# Antibody variants against a protein-serine/threonine phosphatase

The target is a protein-serine/threonine phosphatase from Bilateria, possibly a single domain of it: MALFRDMVSITEHLYLSSGAAACNKPKLNSRGITCIINATTNLPDPNIPGVEHVRVPVNDVPHSQLSAHFDGVCDKIESVQNQGGRTLVHCVGGISRSSALCLAYLMKHKKMTLEEAHTHVKARRPFIRPNIGFWRQLIEYEKTLYKKNSVTIIESNIGPILSVYEKETQGMMW

The starting antibody Fv, numbered sequentially along each chain, is: VH: QVQLVQSGAEVKKPGASVKVSCKASGYTLTDFAIHWVRQAPGQGLEWMGYINFSKGTTKYNEKFRGKATMTSDTSASTAYMELSSLRSDDTAVYYCARSEPLERYTFYWGQGTTVTVSS VL: DIVMTQSPSTLSASVGDRVTITCKASQDIREILAWYQQKPGKAPKLLISDAYNLQSGVPSRFSGSGSGTEFTLTISSLQPDDFATYFCQQFRRYPLTFGQGTKLEIK

Modelled complex:
């Protein structure tokens, strides 16, 4: 595979990408994007007719309070869908901040557990990997929504790991 | 972020032993492991093993089993690697490196310690 | 043990060139591969984790690709600071293993 596809459909009305793809006006138009959620402090919000911009000004570091934006972002995505529009969520790489926001949305509005949401997004964009702070925030959000957790931290010979990564760490543990 | 600072260069005679230290300073959000990697002059990198810093559990590359002994002292925030029965072909730069698998599957390296074994 | 084989061993190039360094694993390592840069007398520096994930502070001219057994590091337009030795490393299975290195030299 020469290049991984940079903008991927998470649902019929939700897309996930890098910041580079979010600046491609022809692709935005062809995908019917009417709302862009920019989860960076430093990338621009280009003026595109018919496209609303929402800034989530968070750095990709574990101490950033991304969860303060979960409800607002999740409700915005759902509102855009209910109005017949489509939302693109991006950060710089489409790996950590924007993927975490997509996971939160799938939990809140598509009734997925965190484990199910992660499986769904990972299958569509294999390179996603929220930082550990965002994982802790997502785990707490699931507990808030459902009073239980589907993703846990488990012990291993190389230190603690997330349960969703247990299969990929097989062979590191002996 | 955790920084690793290693002890200074060592010159040893064949048959001696050496103990290299690796002090971890700063803050980590997760438990971590200290790995040891050697680089002989003009050569590539060779993984020697790891120690889980807080638990003290170890894993050795079989090539270095019996040559290297890895320990940790959590109260001093320091990991150690002792090389025994030194030979001239143990001359190398020895790096410690940390991994935090809860974050990423990568190394963040100390500055290295040169060990020279000469008669 | 998983053998990591880099090619080429030495690469001569000029400032502004696009270069590609390859790394082959003897077994499937998924995307669990890192790229490091090492300058003489210095410790290796992490460039890319998980085959694709560019580390903070690393210039965007660096990129990684690949999965399974074949991986590439690409520098899109060489700068003077990029002349160094490059190593790949698998973190999929113990013992952890490195490629033998690729020395990138000024032409």
């Amino acid at each position: 595979m020469a290049l991984f596809r940079d903008m991927v459909s998470i649902t019929e009305h939700l897309y996930l990408s890098s910041g580079a793809a979010a600046c491609n006006k022809p692709k935005l138009n062809s995908r019917g994007i009417t709302c862009i959620i920019n989860a960076t402090t430093n990338l621009p919000d280009p003026n595109i007719p018919g496209v609303e911009h929402v800034r989530v000004p968070v750095n990709d570091v574990p101490h950033s309070q991304l969860s303060a934006h979960f409800d607002g972002v999740c409700d915005k995505i759902e509102s855009v869908q209910n109005q017949g529009g489509r939302t693109l969520v991006h950060c710089v790489g489409g790996i950590s901040r924007s993927s975490a926001l997509c996971l939160a949305y799938l939990m809140k509005h598509k009734k997925m557990t965190l484990e199910e949401a992660h499986t769904h997004v990972k299958a569509r964009r294999p390179f996603i990997r929220p930082n550990i702070g965002f994982w802790r925030q997502l785990i707490e959000y699931e507990k808030t929504l459902y009073k239980k957790n589907s993703v846990t931290i488990i012990e291993s010979n190389i230190g603690p790991i997330l349960s969703v990564y247990e299969k990929e760490t097989q062979g590191m543990m002996w | 972020q955790v920084q690793l600072v290693q002890s200074g260069a060592e010159v040893k005679k064949p048959g001696a032993s050496v103990k290299v230290s690796c002090k971890a300073s700063g803050y980590t959000l997760t438990d971590f492991a200290i790995h040891w990697v050697r680089q002989a002059p003009g050569q590539g990198l060779e993984w020697m093993g790891y120690i889980n810093f807080s638990k003290g559990t170890t894993k050795y590359n079989e090539k270095f089993r019996g040559k290297a002994t890895m320990t940790s002292d959590t109260s001093a925030s320091t990991a150690y690697m002792e090389l025994s029965s030194l030979r001239s072909d143990d001359t190398a730069v020895y790096y410690c490196a940390r991994s935090e698998p809860l974050e990423r599957y990568t190394f963040y390296w100390g500055q290295g310690t040169t060990v020279t074994v000469s008669s | 043990d998983i053998v990591m084989t880099q090619s080429p061993s030495t690469l001569s190039a000029s400032v502004g060139d696009r270069v590609t360094i390859t790394c082959k694993a003897s077994q499937d390592i998924r995307e669990i591969l890192a790229w490091y840069q090492q300058k003489p007398g210095k410790a290796p520096k992490l460039l890319i984790s998980d085959a694709y994930n560019l580390q903070s502070g690393v210039p965007s001219r660096f990129s990684g690709s690949g999965s399974g057994t074949e991986f590439t590091l690409t520098i899109s337009s060489l700068q003077p600071d990029d002349f160094a030795t490059y190593f790949c490393q698998q973190f999929r299975r113990y013992p952890l293993t490195f490629g033998q290195g690729t020395k990138l030299e000024i032409k």

All structures and outcomes here are computed by a model, and none has been checked by measurement.

1. What does light-chain R30K/R92L do to the starting design? Computed binding goes down. Both arginines only graze the target near K167 and E168, yet without them the model cannot place the antibody reliably. Such faint contacts do not explain the loss, and neither mutation can be singled out.

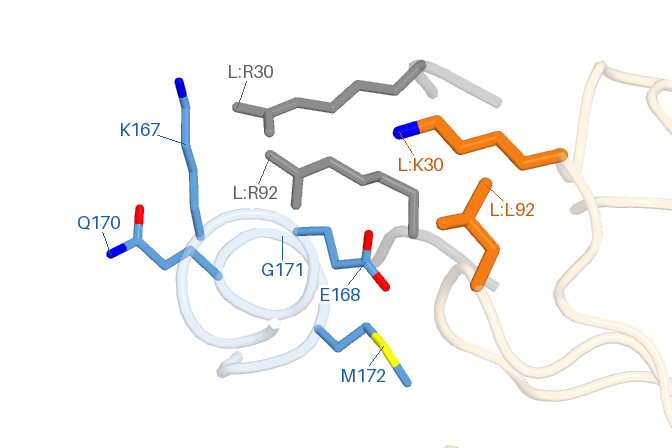
Light-chain R30K/R92L near target K167, E168 and M172, with old side chains gray, new ones orange and target residues blue. Dashes in these pictures mark polar contacts in a single prediction; some don't hold up in repeat predictions, and the text doesn't count them.

2. How does light-chain N53Y fare? It ranks far better and becomes the running best. The asparagine rests against target I95. Tyrosine keeps that contact and also reaches target D60, lying against it and forming a hydrogen bond. A long aromatic side chain with a polar tip seems to suit this mix of hydrophobic and acidic loop residues.

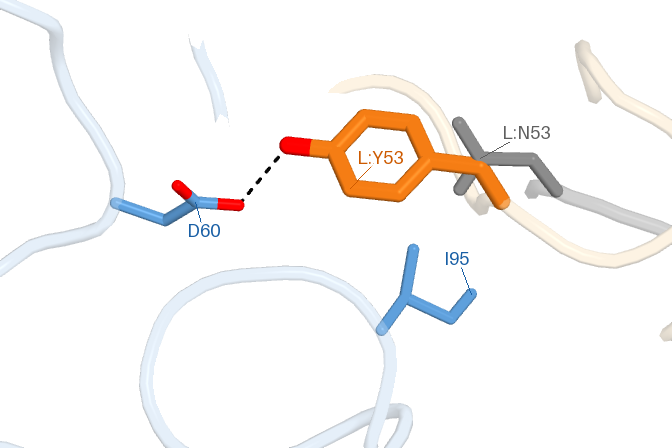
Light-chain N53Y with target D60 and I95.

3. What happens when heavy-chain K59F accompanies light-chain D50S? Predicted affinity decreases sharply. In the running best, K59 hydrogen-bonds to the backbone of target W174, while D50 just brushes target R129. The variant has no dependable pose. Phenylalanine cannot supply the lysine's hydrogen bond, which may be part of the reason.

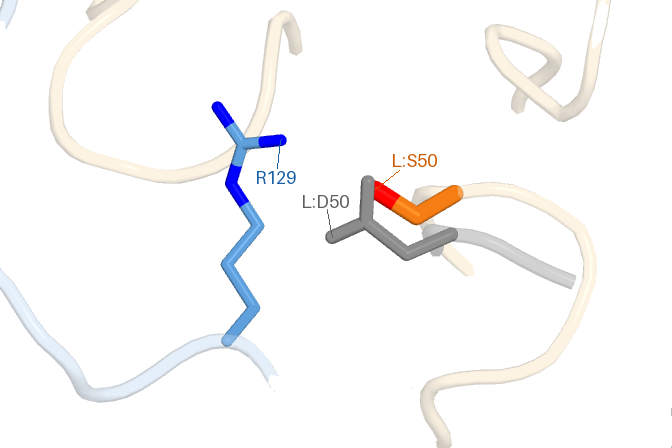
Light-chain D50S beside target R129.

4. What is the effect of heavy-chain S99I? It is predicted to be harmful. The serine, in CDR-H3, has no consistent target contact, whereas isoleucine meets target W174. The antibody shifts, however: heavy-chain Y50 leaves target I158, and heavy-chain N52 and P101 lose hydrogen bonds to target N157 and R129. The new packing apparently does not repay those losses.

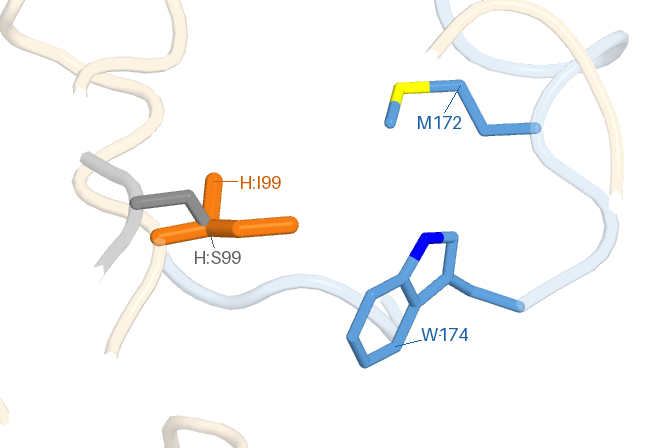
Heavy-chain S99I with target M172 and W174.

5. What does reversing a charge with heavy-chain R104E do? Computed binding goes down steeply. R104 sits near the positive charge of target R129, so glutamate might look attractive. But R104 also packs against that residue and hydrogen-bonds to its backbone, and with glutamate no convincing complex emerges. Arginine's reach and hydrogen-bond donors probably outweigh the repulsion.

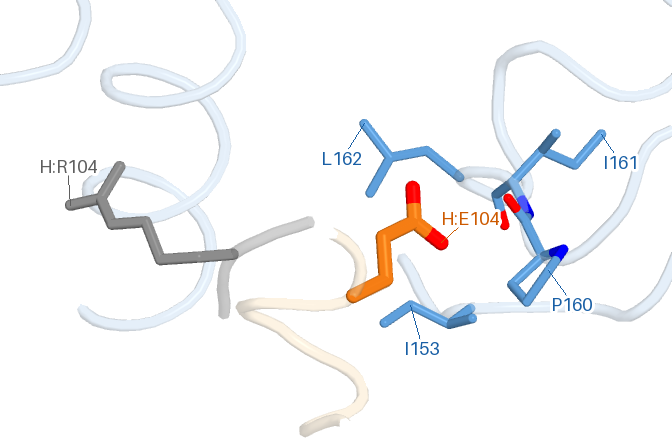
Heavy-chain R104E, with the old binder laid onto the new pose, near target I153, P160, I161 and L162.

6. How about heavy-chain E103F with light-chain Y52S? The predicted effect is strongly negative. E103 makes hydrogen bonds to target R129 and I132, both involving backbone atoms, and Y52 lies against target F4 and F127. The variant's placement is uncertain. Losing either the polar glutamate or the aromatic packing could be responsible.

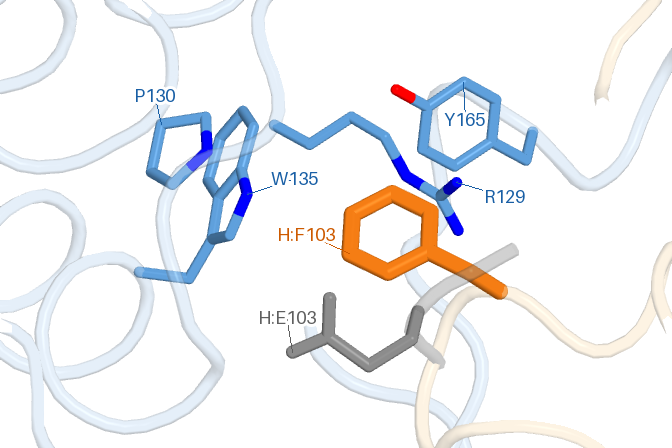
Heavy-chain E103F, with the old binder laid onto the new pose, near target R129, P130, W135 and Y165.

7. Where does light-chain Y52D/R93N rank? Far worse than the running best. R93 only skims target G171, while Y52 again gives up the ring that meets target F4 and F127, and the model settles on no clear pose. A small, charged aspartate is a poor partner for phenylalanines, so Y52D is the likelier cause, though it is not isolated.

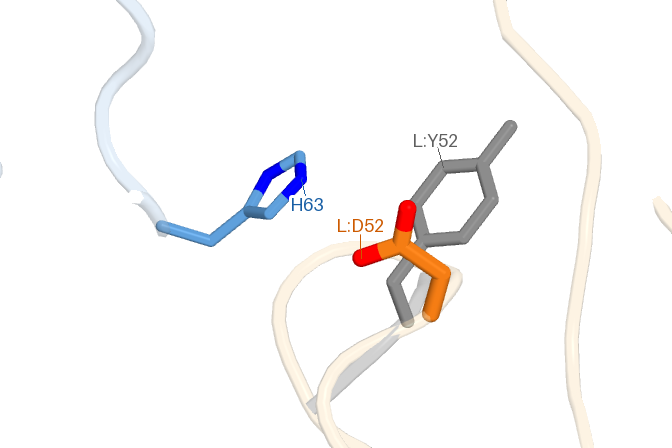
Light-chain Y52D, with the old binder laid onto the new pose, near target H63.

8. What does light-chain D50S do alone? Predicted affinity decreases. Aspartate and serine both make only marginal contact with target R129, but heavy-chain P101 and E103 now lose their backbone hydrogen bonds to it. The negative charge may help position that arginine. The larger drop in round 3 suggests that heavy-chain K59F adds harm there.

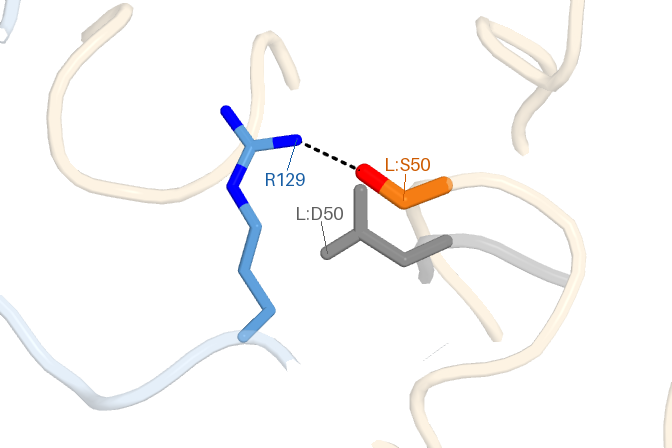
Light-chain D50S with target R129.

9. And if heavy-chain E103F is paired with light-chain Y94L? The pair ranks worse. F103 leans on target N131 but lacks the glutamate's hydrogen bonds. Y94 packs against target M172 and bonds to its backbone, whereas L94 hardly reaches it. Either loss could matter. The decline is milder than in round 6, which hints that light-chain Y52S contributes to that result.

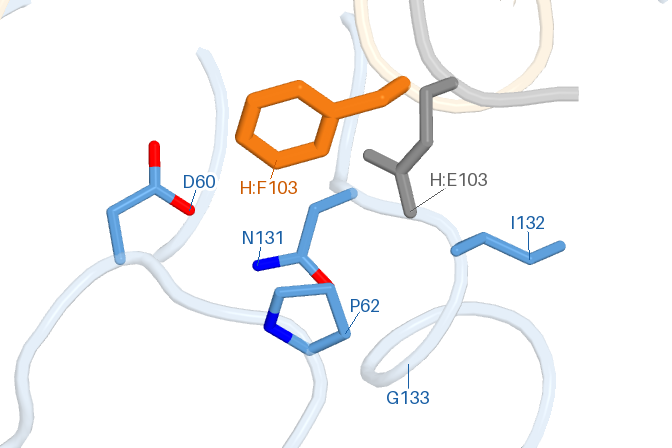
Heavy-chain E103F near target D60, N131 and I132.

10. What comes of combining heavy-chain S99I with light-chain L96W? Computed binding goes up, and both mutations join N53Y in the running best. Neither old residue holds a steady contact, but both new ones press on target W174. The pose shifts, and heavy-chain A33, Y50 and P101 gather around the same tryptophan, although the losses described in round 4 recur. Since S99I alone ranks worse, adding L96W makes the difference, perhaps by completing a hydrophobic pocket.

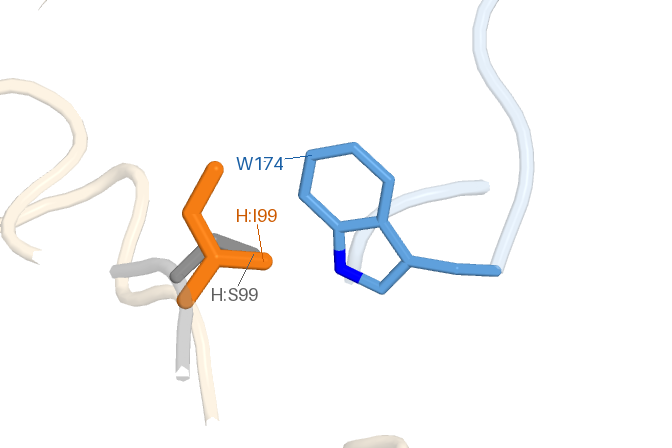
Heavy-chain S99I with target W174.

11. How does this design respond to light-chain Y52S/F91Y? Predicted affinity decreases greatly. Y52 had covered target F127 and F91 had met target M172; now the model offers no trustworthy arrangement. The added hydroxyl at position 91 may contribute, but replacing Y52 is the thread shared with rounds 6 and 7.

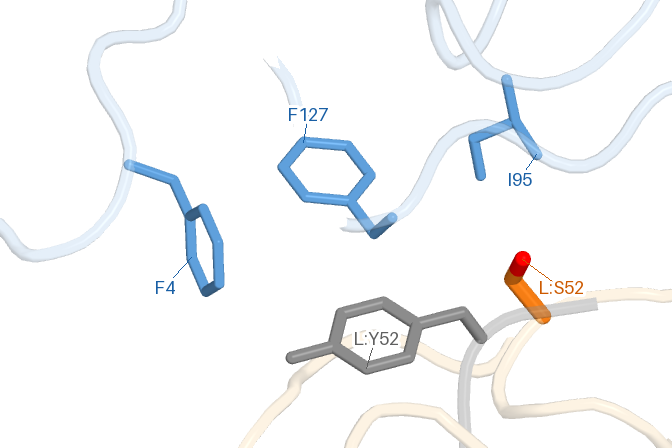
Light-chain Y52S near target F4, I95 and F127.

12. What follows from heavy-chain N52Y with light-chain Y53N? The predicted effect is negative. Heavy-chain N52 hydrogen-bonds to the backbone of target W174, while its replacement merely brushes the target from S156 to G159, and several heavy-chain contacts with W174 disappear. Light-chain N53 still touches target R129 but loses the tyrosine's contact with I95 and its bond to the F127 backbone. That agrees with round 2, although both mutations may carry a cost.

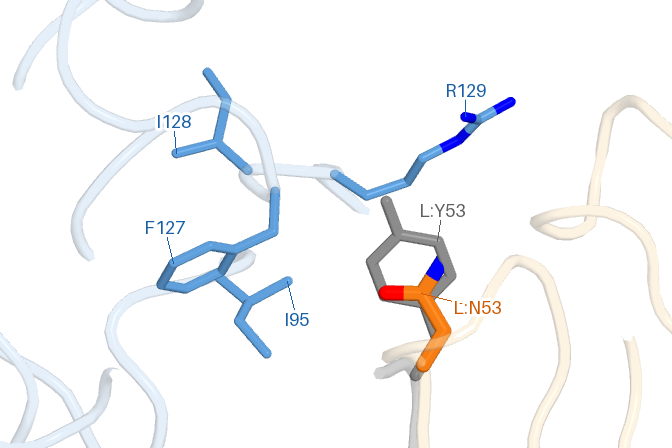
Light-chain Y53N with target I95, F127, I128 and R129.

13. What about heavy-chain P101L plus light-chain R30K? Together they are predicted to be harmful. Leucine keeps the proline's contact with target I158 but trades W174 for I161 as the antibody moves. R30 here hydrogen-bonds to the backbone of target E168, and lysine finds no lasting partner. Arginine's longer reach may matter, but R30K is again not tested alone.

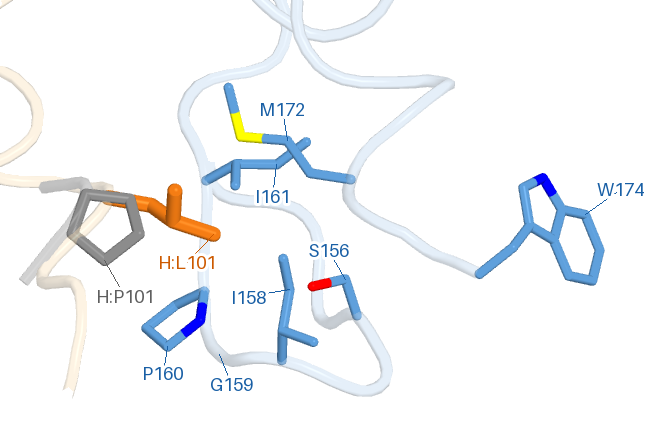
Heavy-chain P101L near target I158, I161 and W174.

14. How do heavy-chain D31V and light-chain Y94L fare together? Predicted affinity increases, and both enter the running best. D31 only grazes target G159 and P160, and valine makes no stable contact, but neighbouring heavy-chain F32 now settles against target N157, I158 and G159. L94 packs against target M173, replacing the tyrosine's bond to its backbone. This new packing may outweigh the heavy-chain contacts lost at target W174. Y94L also appears in the lower-ranked pair of round 9, so it cannot take the credit alone.

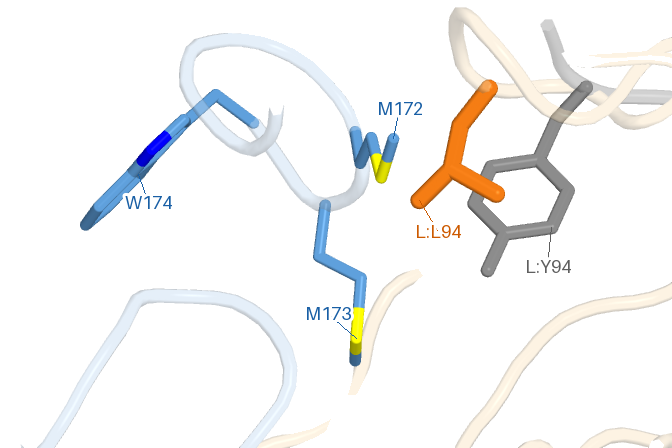
Light-chain Y94L with target M172, M173 and W174.

15. What does light-chain F91D do? Computed binding goes down a long way. F91 by now makes only glancing contact with target M172, yet the aspartate variant cannot be placed with confidence. That contact hardly explains so large an effect. The ring may support the surrounding antibody loops, where a partly buried charge would be costly.

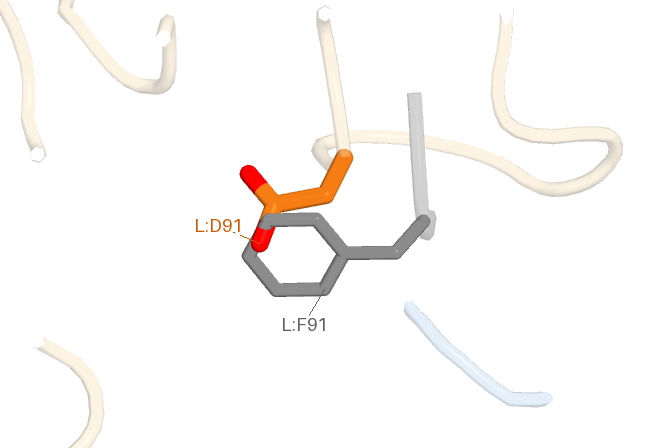
Close-up of light-chain F91D.

The overall best is the design from round 14, carrying heavy-chain D31V/S99I and light-chain N53Y/Y94L/L96W. It ranks far better than the start, and its interface is predicted with confidence.

Its sequence is: VH: QVQLVQSGAEVKKPGASVKVSCKASGYTLTVFAIHWVRQAPGQGLEWMGYINFSKGTTKYNEKFRGKATMTSDTSASTAYMELSSLRSDDTAVYYCARIEPLERYTFYWGQGTTVTVSS VL: DIVMTQSPSTLSASVGDRVTITCKASQDIREILAWYQQKPGKAPKLLISDAYYLQSGVPSRFSGSGSGTEFTLTISSLQPDDFATYFCQQFRRLPWTFGQGTKLEIK

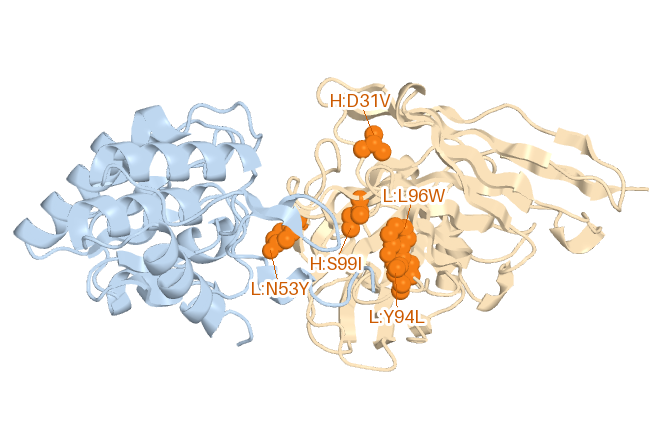
The whole final complex, with the target pale blue, the binder pale orange and side chains that differ from the start as orange spheres.

Against this target, the predictions favor aromatic residues in CDR-L2: light-chain Y52 against target F127, and light-chain Y53 against target I95 and R129, with a hydrogen bond to the F127 backbone. Around target R129 they favor charged and polar partners. Light-chain D50 forms a salt bridge with it, heavy-chain R104 bonds to its backbone while pairing with target D60, and heavy-chain Y105 lies against it while bonding to target E168.

Elsewhere, the preference is for hydrophobic packing. Heavy-chain F32, I99, P101 and L102 cover the patch around target I158 and I161, while light-chain L94 joins heavy-chain H35 and Y50 at target M173. Heavy-chain I99 is favored only alongside light-chain W96, even though their contacts with target W174 do not persist in the final model.

The predictions argue against acids at heavy-chain 104 or light-chain 91 and against serine at light-chain 50. On evidence from paired mutations, they also discourage small residues at light-chain 52, lysine at light-chain 30 and phenylalanine at heavy-chain 59 or 103. Neither a faint contact nor a nearby like charge is enough to mark a residue as safe to replace.